Tuning an antibody Fv against an ArnR1-like winged helix-turn-helix domain

The target, an ArnR1-like winged helix-turn-helix protein from the PVC group: MKKATTKDELFLIKLYELAVAKGGPEEEIDRYVIGRAIGQNNHGIDTIIKHLAQANFIKKCSDNCIYLTPHGIKLVEYLREERG

The starting Fv: VH: EVQLVESGPALVKPTQTLTLTCSFSGFPLDLNDFAVSWIRQPPGKALEWLALILSRNGKDYITYSSSLKTRLTISKDTSKSQVVLTMTNMDPVDTATYYCARPLKIGGVWLNELELWGRGTLVTVSS VL: QPVLTQPPSASGTPGQRVTISCSGSSSNFGRGMVSWYQQVPGTAPKLLIYGENQRPSGVPDRFSGSKSATSASLAISGLQSEDEADYYCAAHGGGLRSGVVFGGGTKLTVL

Modelled complex:
Amino acid sequence: MKKATTKDELFLIKLYELAVAKGGPEEEIDRYVIGRAIGQNNHGIDTIIKHLAQANFIKKCSDNCIYLTPHGIKLVEYLREERG
Amino acid sequence: EVQLVESGPALVKPTQTLTLTCSFSGFPLDLNDFAVSWIRQPPGKALEWLALILSRNGKDYITYSSSLKTRLTISKDTSKSQVVLTMTNMDPVDTATYYCARPLKIGGVWLNELELWGRGTLVTVSS
Amino acid sequence: QPVLTQPPSASGTPGQRVTISCSGSSSNFGRGMVSWYQQVPGTAPKLLIYGENQRPSGVPDRFSGSKSATSASLAISGLQSEDEADYYCAAHGGGLRSGVVFGGGTKLTVL
Repeated sequence: MKKATTKDELFLIKLYELAVAKGGPEEEIDRYVIGRAIGQNNHGIDTIIKHLAQANFIKKCSDNCIYLTPHGIKLVEYLREERG
Repeated sequence: EVQLVESGPALVKPTQTLTLTCSFSGFPLDLNDFAVSWIRQPPGKALEWLALILSRNGKDYITYSSSLKTRLTISKDTSKSQVVLTMTNMDPVDTATYYCARPLKIGGVWLNELELWGRGTLVTVSS
Repeated sequence: QPVLTQPPSASGTPGQRVTISCSGSSSNFGRGMVSWYQQVPGTAPKLLIYGENQRPSGVPDRFSGSKSATSASLAISGLQSEDEADYYCAAHGGGLRSGVVFGGGTKLTVL
């Protein structure tokens, strides 16, 4: 039923987990920390971020930081409810 | 082609319960993947968001305006493939045009932005 | 609940660029998502801008949106007489159960 998680979805879920651990789902996280956690090299992470930012699920901030937008949080909450 | 149609009474007496329905024209409502929000607008005044019902992969999610949540109930009517809004204890200040609207869907996600609106139905609350 | 403040009115002449502001009173406004709606008198609202700065299919590119930590703006370039309408900003937070808050609206008059 809920099976193949895309790498974009895996990135969003990991971003959410790290953000919540830091203080809440809107917290800023270093993009390459996420990449290492999901087994993606820097080029792969940059591609994922380009896709997710274009869809307005994340925003970039200073340095290498990113954070979830309200749209991204909503998507991740769906994904978490479905993975059960 | 796809249209939302609000239906309900044009006139309600104070203290009565208002029941409104939102129907889909063009395609039947998919009870496992849909979203409908209700919004009202008193004559000459601003839009006010009321409620959202969202269903995805067999789970329902419901949210109400915090100021009105004790008076509102939103549900789906599985026998008629409609969404129903009930508002209790109506008062003349509740006179408004009531809209149902469908959120924008992007990347498999029903957003909060309201893409498709019904034309609205005026409900007057007067004795 | 956050309060969204808009100027009650705005005006311009055909061909001008007009901006309509939207500011939030909540400390969380900076991370909120903002959208814009157009309402021609006597009709239902129409979504103009979602996700702060994105246009739905069918909305001309002369409509644009932007947002900072404390405010959001709708810009209308090349103003046309049919742009005369009420304009509402709206904001929401994240999560499956987030509600929506509308601003008070701005009546745009095209002179």

The site centers on a target helix presenting Pro70, His71, Lys74, Leu75, Glu77, Tyr78, Glu81 and Glu82, with Lys59 on a nearby strand. Antibody residues are labeled heavy or light and numbered sequentially along each chain; unlabeled ones are the target's. The structures are models, and binding changes reflect how a prediction rates each variant's interface, with nothing measured. Each mutant is compared with the parent sequence, meaning the best so far.

The first mutant combines light Arg31 to Tyr with light Leu96 to Phe. The CDR-L1 arginine grazes Glu26 and Pro70, while the CDR-L3 leucine rests on Glu77 and Tyr78 and hydrogen bonds to Glu77 through its backbone. Computed binding goes down sharply. No reliable pose emerges, and either aromatic ring could be responsible.

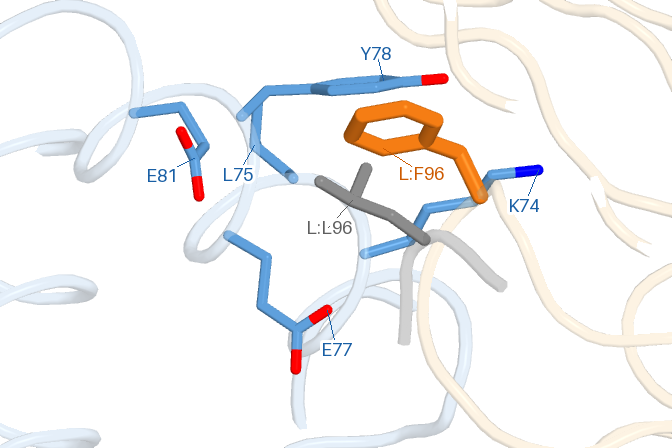
Light Leu96 to Phe, overlaid on the parent pose near Glu77 and Tyr78, with the old side chain gray, the new one orange and target residues blue. Dashes in these pictures mark polar contacts in a single prediction; the text follows the consensus of the predictions, so the two can differ.

Next is light Gly51 to His in CDR-L2, where the glycine just brushes Asn56 and His71. The calculation strongly disfavors it and cannot place the antibody with confidence. There may be too little room for a ring.

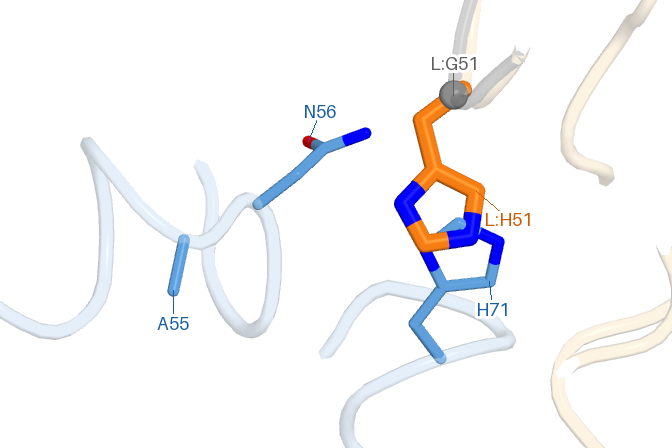
Light Gly51 to His, overlaid on the parent pose beside Ala55, Asn56 and His71.

Heavy Gly107 to Gln adds a side chain at a CDR-H3 position with no consistent target contact. This is predicted to improve binding, and it becomes the parent sequence. The glutamine lies against Phe57, and light Gln54 gains a hydrogen bond to Asn56, so the benefit probably comes from widening the interface onto that target loop.

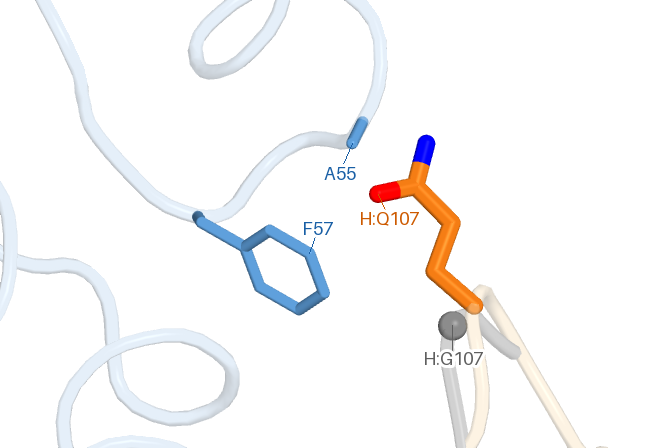
Heavy Gly107 to Gln with Ala55 and Phe57.

Heavy Trp110 to His changes a CDR-H3 residue whose backbone hydrogen bonds to Lys74. Computed binding drops steeply, with no dependable pose. Histidine could make the same backbone bond, so that contact does not explain the loss; perhaps the large indole supports the loop's shape.

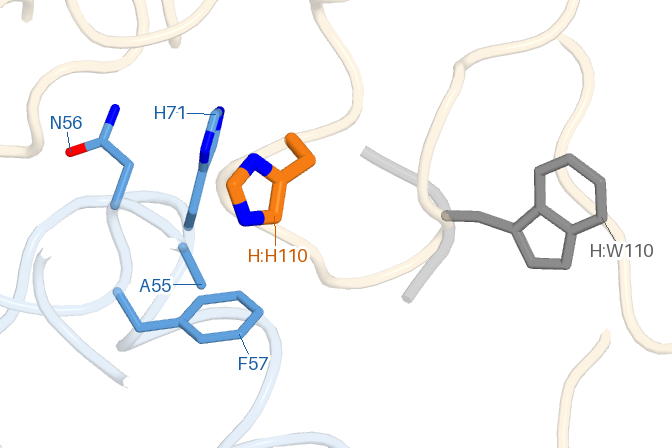
Heavy Trp110 to His, overlaid on the parent pose near Ala55, Asn56, Phe57 and His71.

Further along that loop, heavy Glu113 to Leu replaces a hydrogen bond partner of His71. It is predicted to impair binding severely, and the pose becomes uncertain. Leucine's side chain cannot hydrogen bond, which likely leaves the histidine unsatisfied.

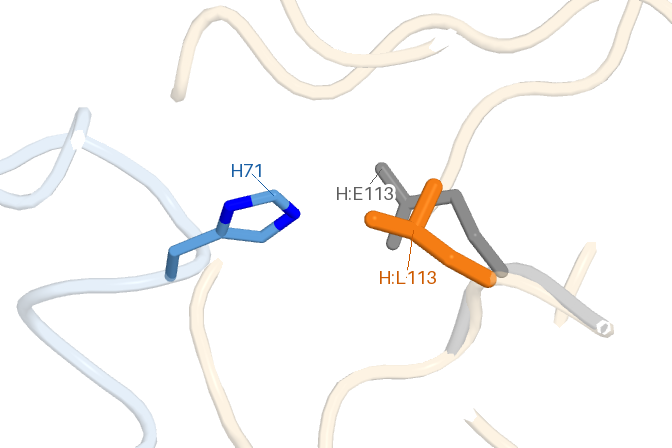
Heavy Glu113 to Leu, overlaid on the parent pose at His71.

In CDR-L1, light Met33 to Leu alters a side chain covering Thr69, Pro70 and His71. The calculation disfavors the swap. Leucine keeps Pro70 and His71 but loses Thr69, suggesting that methionine's longer, flexible chain fits this surface better.

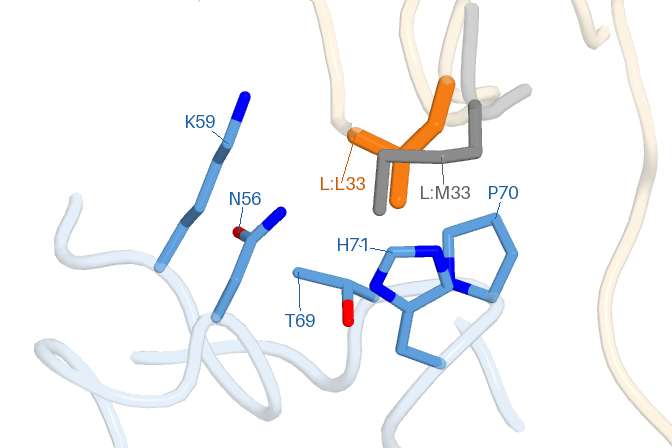
Light Met33 to Leu with Thr69, Pro70 and His71.

Next door is light Gly32 to Arg, at a position that only skims Pro70. Computed binding goes up, and the change is carried forward. The arginine itself still hardly meets Pro70, but light Arg31 now hydrogen bonds to the Glu26 backbone and heavy Val109 contacts Lys74. The effect looks indirect, possibly because replacing a flexible glycine settles the loop.

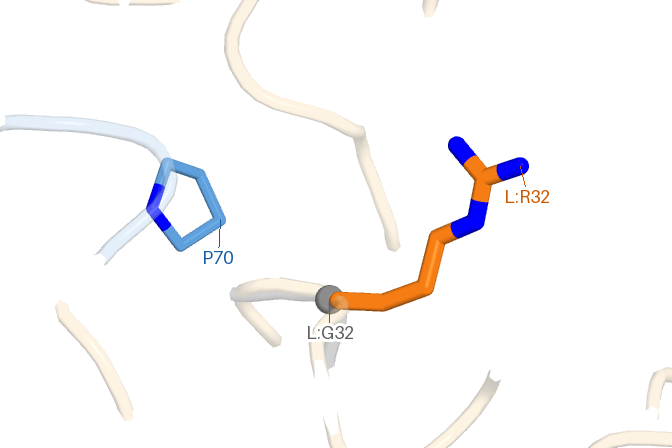
Light Gly32 to Arg beside Pro70.

Heavy Leu111 to Glu puts a charge on a CDR-H3 residue that leans against His71. The mutant is disfavored by the calculation. Glutamate keeps the contact but gains no salt bridge to nearby Lys74, so it may pay for shedding water without compensation.

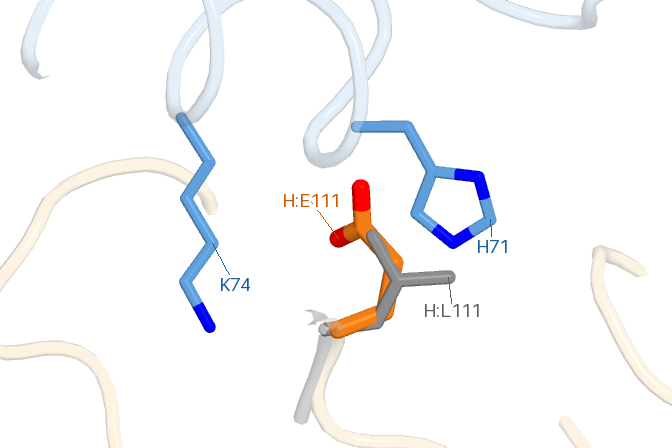
Heavy Leu111 to Glu with His71 and Lys74.

Heavy Pro103 to Gly and heavy Asn112 to Asp come together in CDR-H3. The proline has no stable target contact, and the asparagine hydrogen bonds to Lys74. The pair is favored by the calculation, and both enter the parent sequence. Heavy Asp112 sits against Lys74 and forms a salt bridge, while heavy Gly103 stays off the target. The heavy Trp110 backbone switches from Lys74 to Tyr78, the light Gly95 backbone picks up Lys74, and heavy Leu54 and heavy Val109 release Tyr78 and Lys74, respectively. Charge pairing is a plausible reason, but a more flexible loop could also contribute.

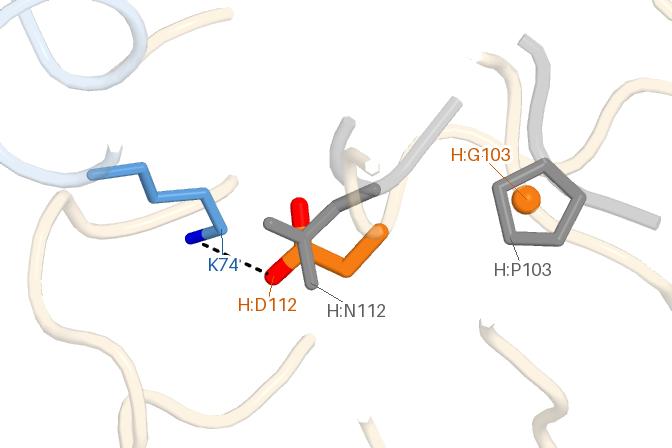
Heavy Asn112 to Asp and heavy Pro103 to Gly, with Lys74.

Heavy Gln107 to Leu revisits the residue lying on Phe57. Computed binding goes down. Leucine touches both Phe57 and Ala55, so contacts alone do not account for this; a polar tip may suit what could be a partly exposed edge.

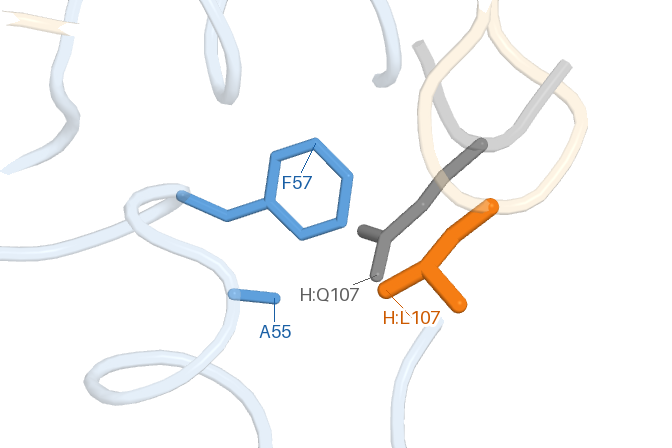
Heavy Gln107 to Leu with Ala55 and Phe57.

Another mutant joins light Gly51 to Thr, close to Asn56 and His71, with light Leu96 to Lys, where the leucine now spans Lys74, Glu77 and Tyr78. Together they are predicted to impair binding. The threonine hydrogen bonds to Asn56, and the lysine gives up Lys74 but forms a salt bridge with Glu81. Despite some gains in CDR-H2, heavy Gln107 leaves Phe57, and heavy Val109 and heavy Trp110 leave Tyr78. The new bonds seem to come at the expense of CDR-H3.

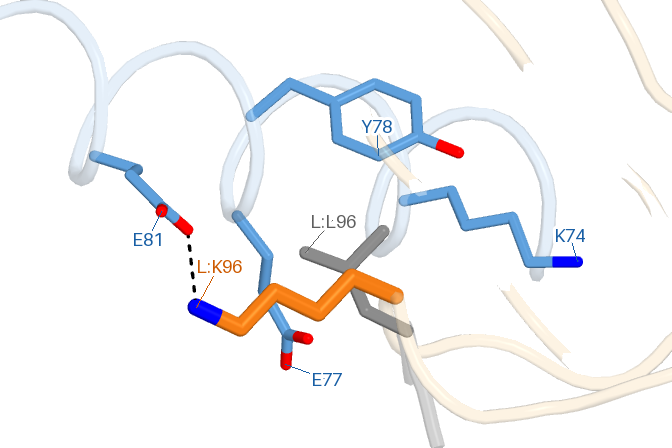
Light Leu96 to Lys with Lys74, Glu77, Tyr78 and Glu81.

Heavy Glu113 to Asp shortens the partner of His71, while light Met33 to Asp replaces the side chain over Pro70 and His71. Computed binding falls a long way. Heavy Asp113 retains its hydrogen bond, and light Asp33 bonds to Asn56 and touches Pro70 but loses His71. The same CDR-H3 contacts with Phe57 and Tyr78 disappear. Poorer cover of His71 and a shorter reach toward it are both possible causes.

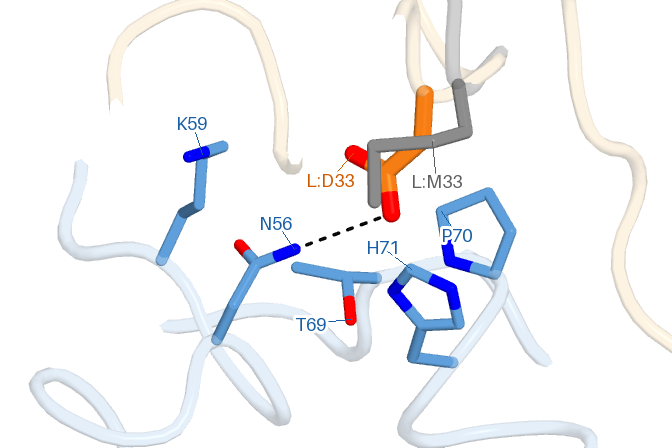
Light Met33 to Asp with Asn56, Pro70 and His71.

Then come heavy Trp110 to Tyr, whose backbone now bonds to Tyr78, and light Glu52 to Met, at the CDR-L2 salt bridge with Lys59. The calculation heavily disfavors this mutant and gives no trustworthy pose. Methionine cannot pair with lysine, though the earlier histidine result makes the loss of tryptophan suspect too.

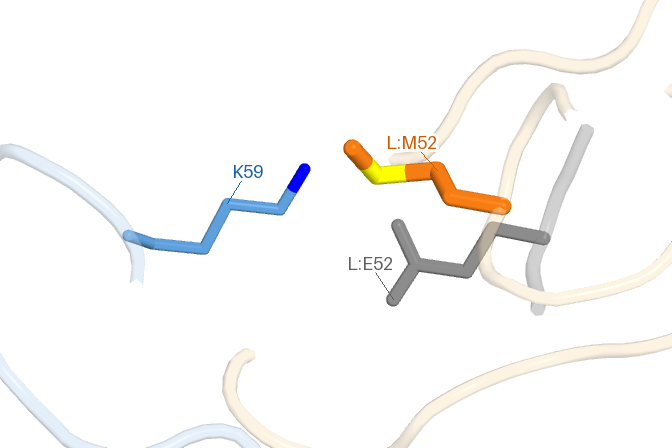
Light Glu52 to Met, overlaid on the parent pose at Lys59.

Heavy Gly103 to Pro and heavy Gln107 to Gly restore two starting residues, the first away from the target and the second at Phe57. The reversal is predicted to impair binding. Neither holds a target contact, heavy Trp110 loses its Tyr78 bond, and light Leu96 trades Lys74 for Glu81. This fits the earlier gain from glutamine but leaves the role of heavy position 103 unresolved.

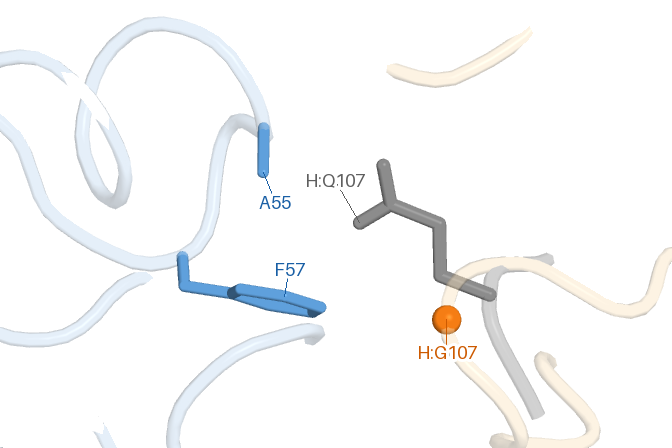
Heavy Gln107 to Gly with Ala55 and Phe57.

Heavy Leu111 to Trp enlarges a residue on His71, and light Gly93 to Asn changes a CDR-L3 glycine whose backbone bonds to Lys74. Computed binding declines. Tryptophan spreads across Phe57, His71 and Lys74, but heavy Gln107 loses Phe57 and the asparagine merely grazes Pro70. Light Lys67 also ends up near the similarly charged Lys59. The added bulk may shift the antibody and displace useful contacts.

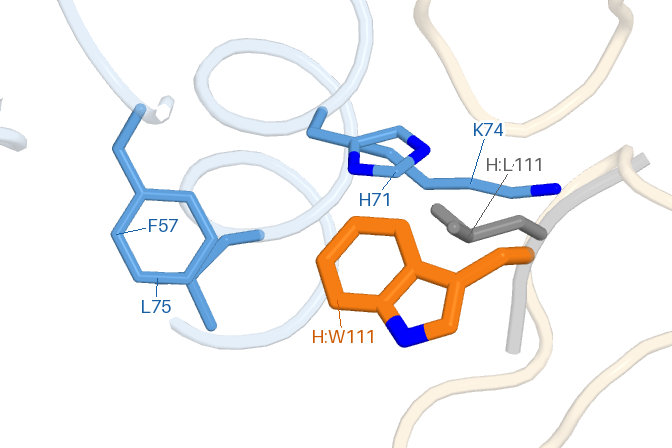
Heavy Leu111 to Trp with Phe57, His71, Lys74 and Leu75.

In CDR-H2, heavy Asn57 to Ser accompanies heavy Lys59 to Leu. The asparagine hydrogen bonds to Glu82, and the lysine holds Glu81 by a salt bridge and a bond to its backbone. Computed binding is essentially unchanged, so the parent sequence stays. Serine keeps the Glu82 bond and leucine rests on Glu81, suggesting that this salt bridge is replaceable, at least in this combination.

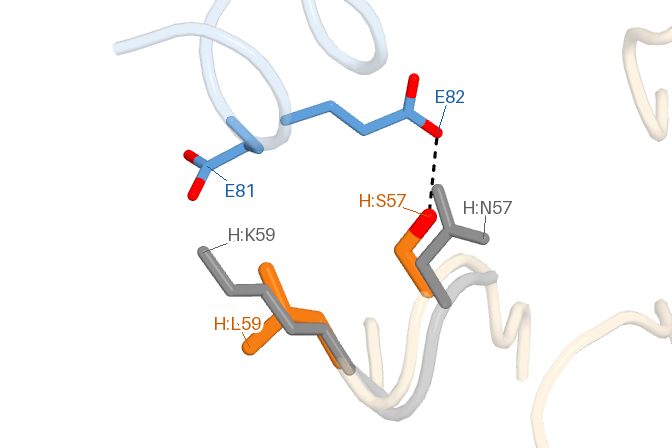
Heavy Asn57 to Ser and heavy Lys59 to Leu with Glu81 and Glu82.

The best design therefore carries heavy Pro103 to Gly, heavy Gly107 to Gln, heavy Asn112 to Asp and light Gly32 to Arg. Its predicted binding is far better than at the start, with moderate confidence in the modeled interface.

Its sequence: VH: EVQLVESGPALVKPTQTLTLTCSFSGFPLDLNDFAVSWIRQPPGKALEWLALILSRNGKDYITYSSSLKTRLTISKDTSKSQVVLTMTNMDPVDTATYYCARGLKIQGVWLDELELWGRGTLVTVSS VL: QPVLTQPPSASGTPGQRVTISCSGSSSNFGRRMVSWYQQVPGTAPKLLIYGENQRPSGVPDRFSGSKSATSASLAISGLQSEDEADYYCAAHGGGLRSGVVFGGGTKLTVL

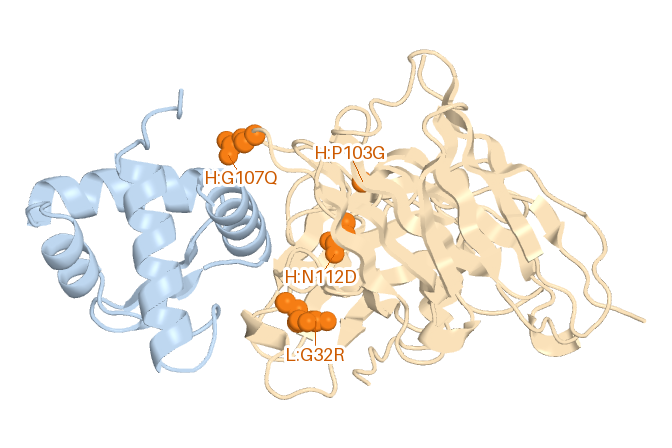
The final complex, target pale blue and antibody pale orange, with side chains that differ from the start as orange spheres.

For this target, the predictions favor surrounding His71 and Lys74. His71 is best served by a hydrogen bonding glutamate at heavy 113, leucine at heavy 111 and flexible methionine at light 33, which also covers Pro70. Lys74 takes an aspartate at heavy 112 and backbone bonds from light glycines 93 to 95. Tyr78 is covered by heavy Tyr61, heavy Val109 and light Leu96, and the calculation prefers tryptophan at heavy 110.

Around the rim, glutamine at heavy 107 suits Phe57 and arginine at light 32 seems to help indirectly. The final model also pairs light Arg31 with Glu28, light Glu52 with Lys59 and heavy Arg56 with Glu82, while heavy 57 and 59 appear tolerant. The predictions argue against bulk at light 51, charge at heavy 111, a nonpolar residue at heavy 113, and new contacts that cost CDR-H3 its hold on Phe57 and Tyr78.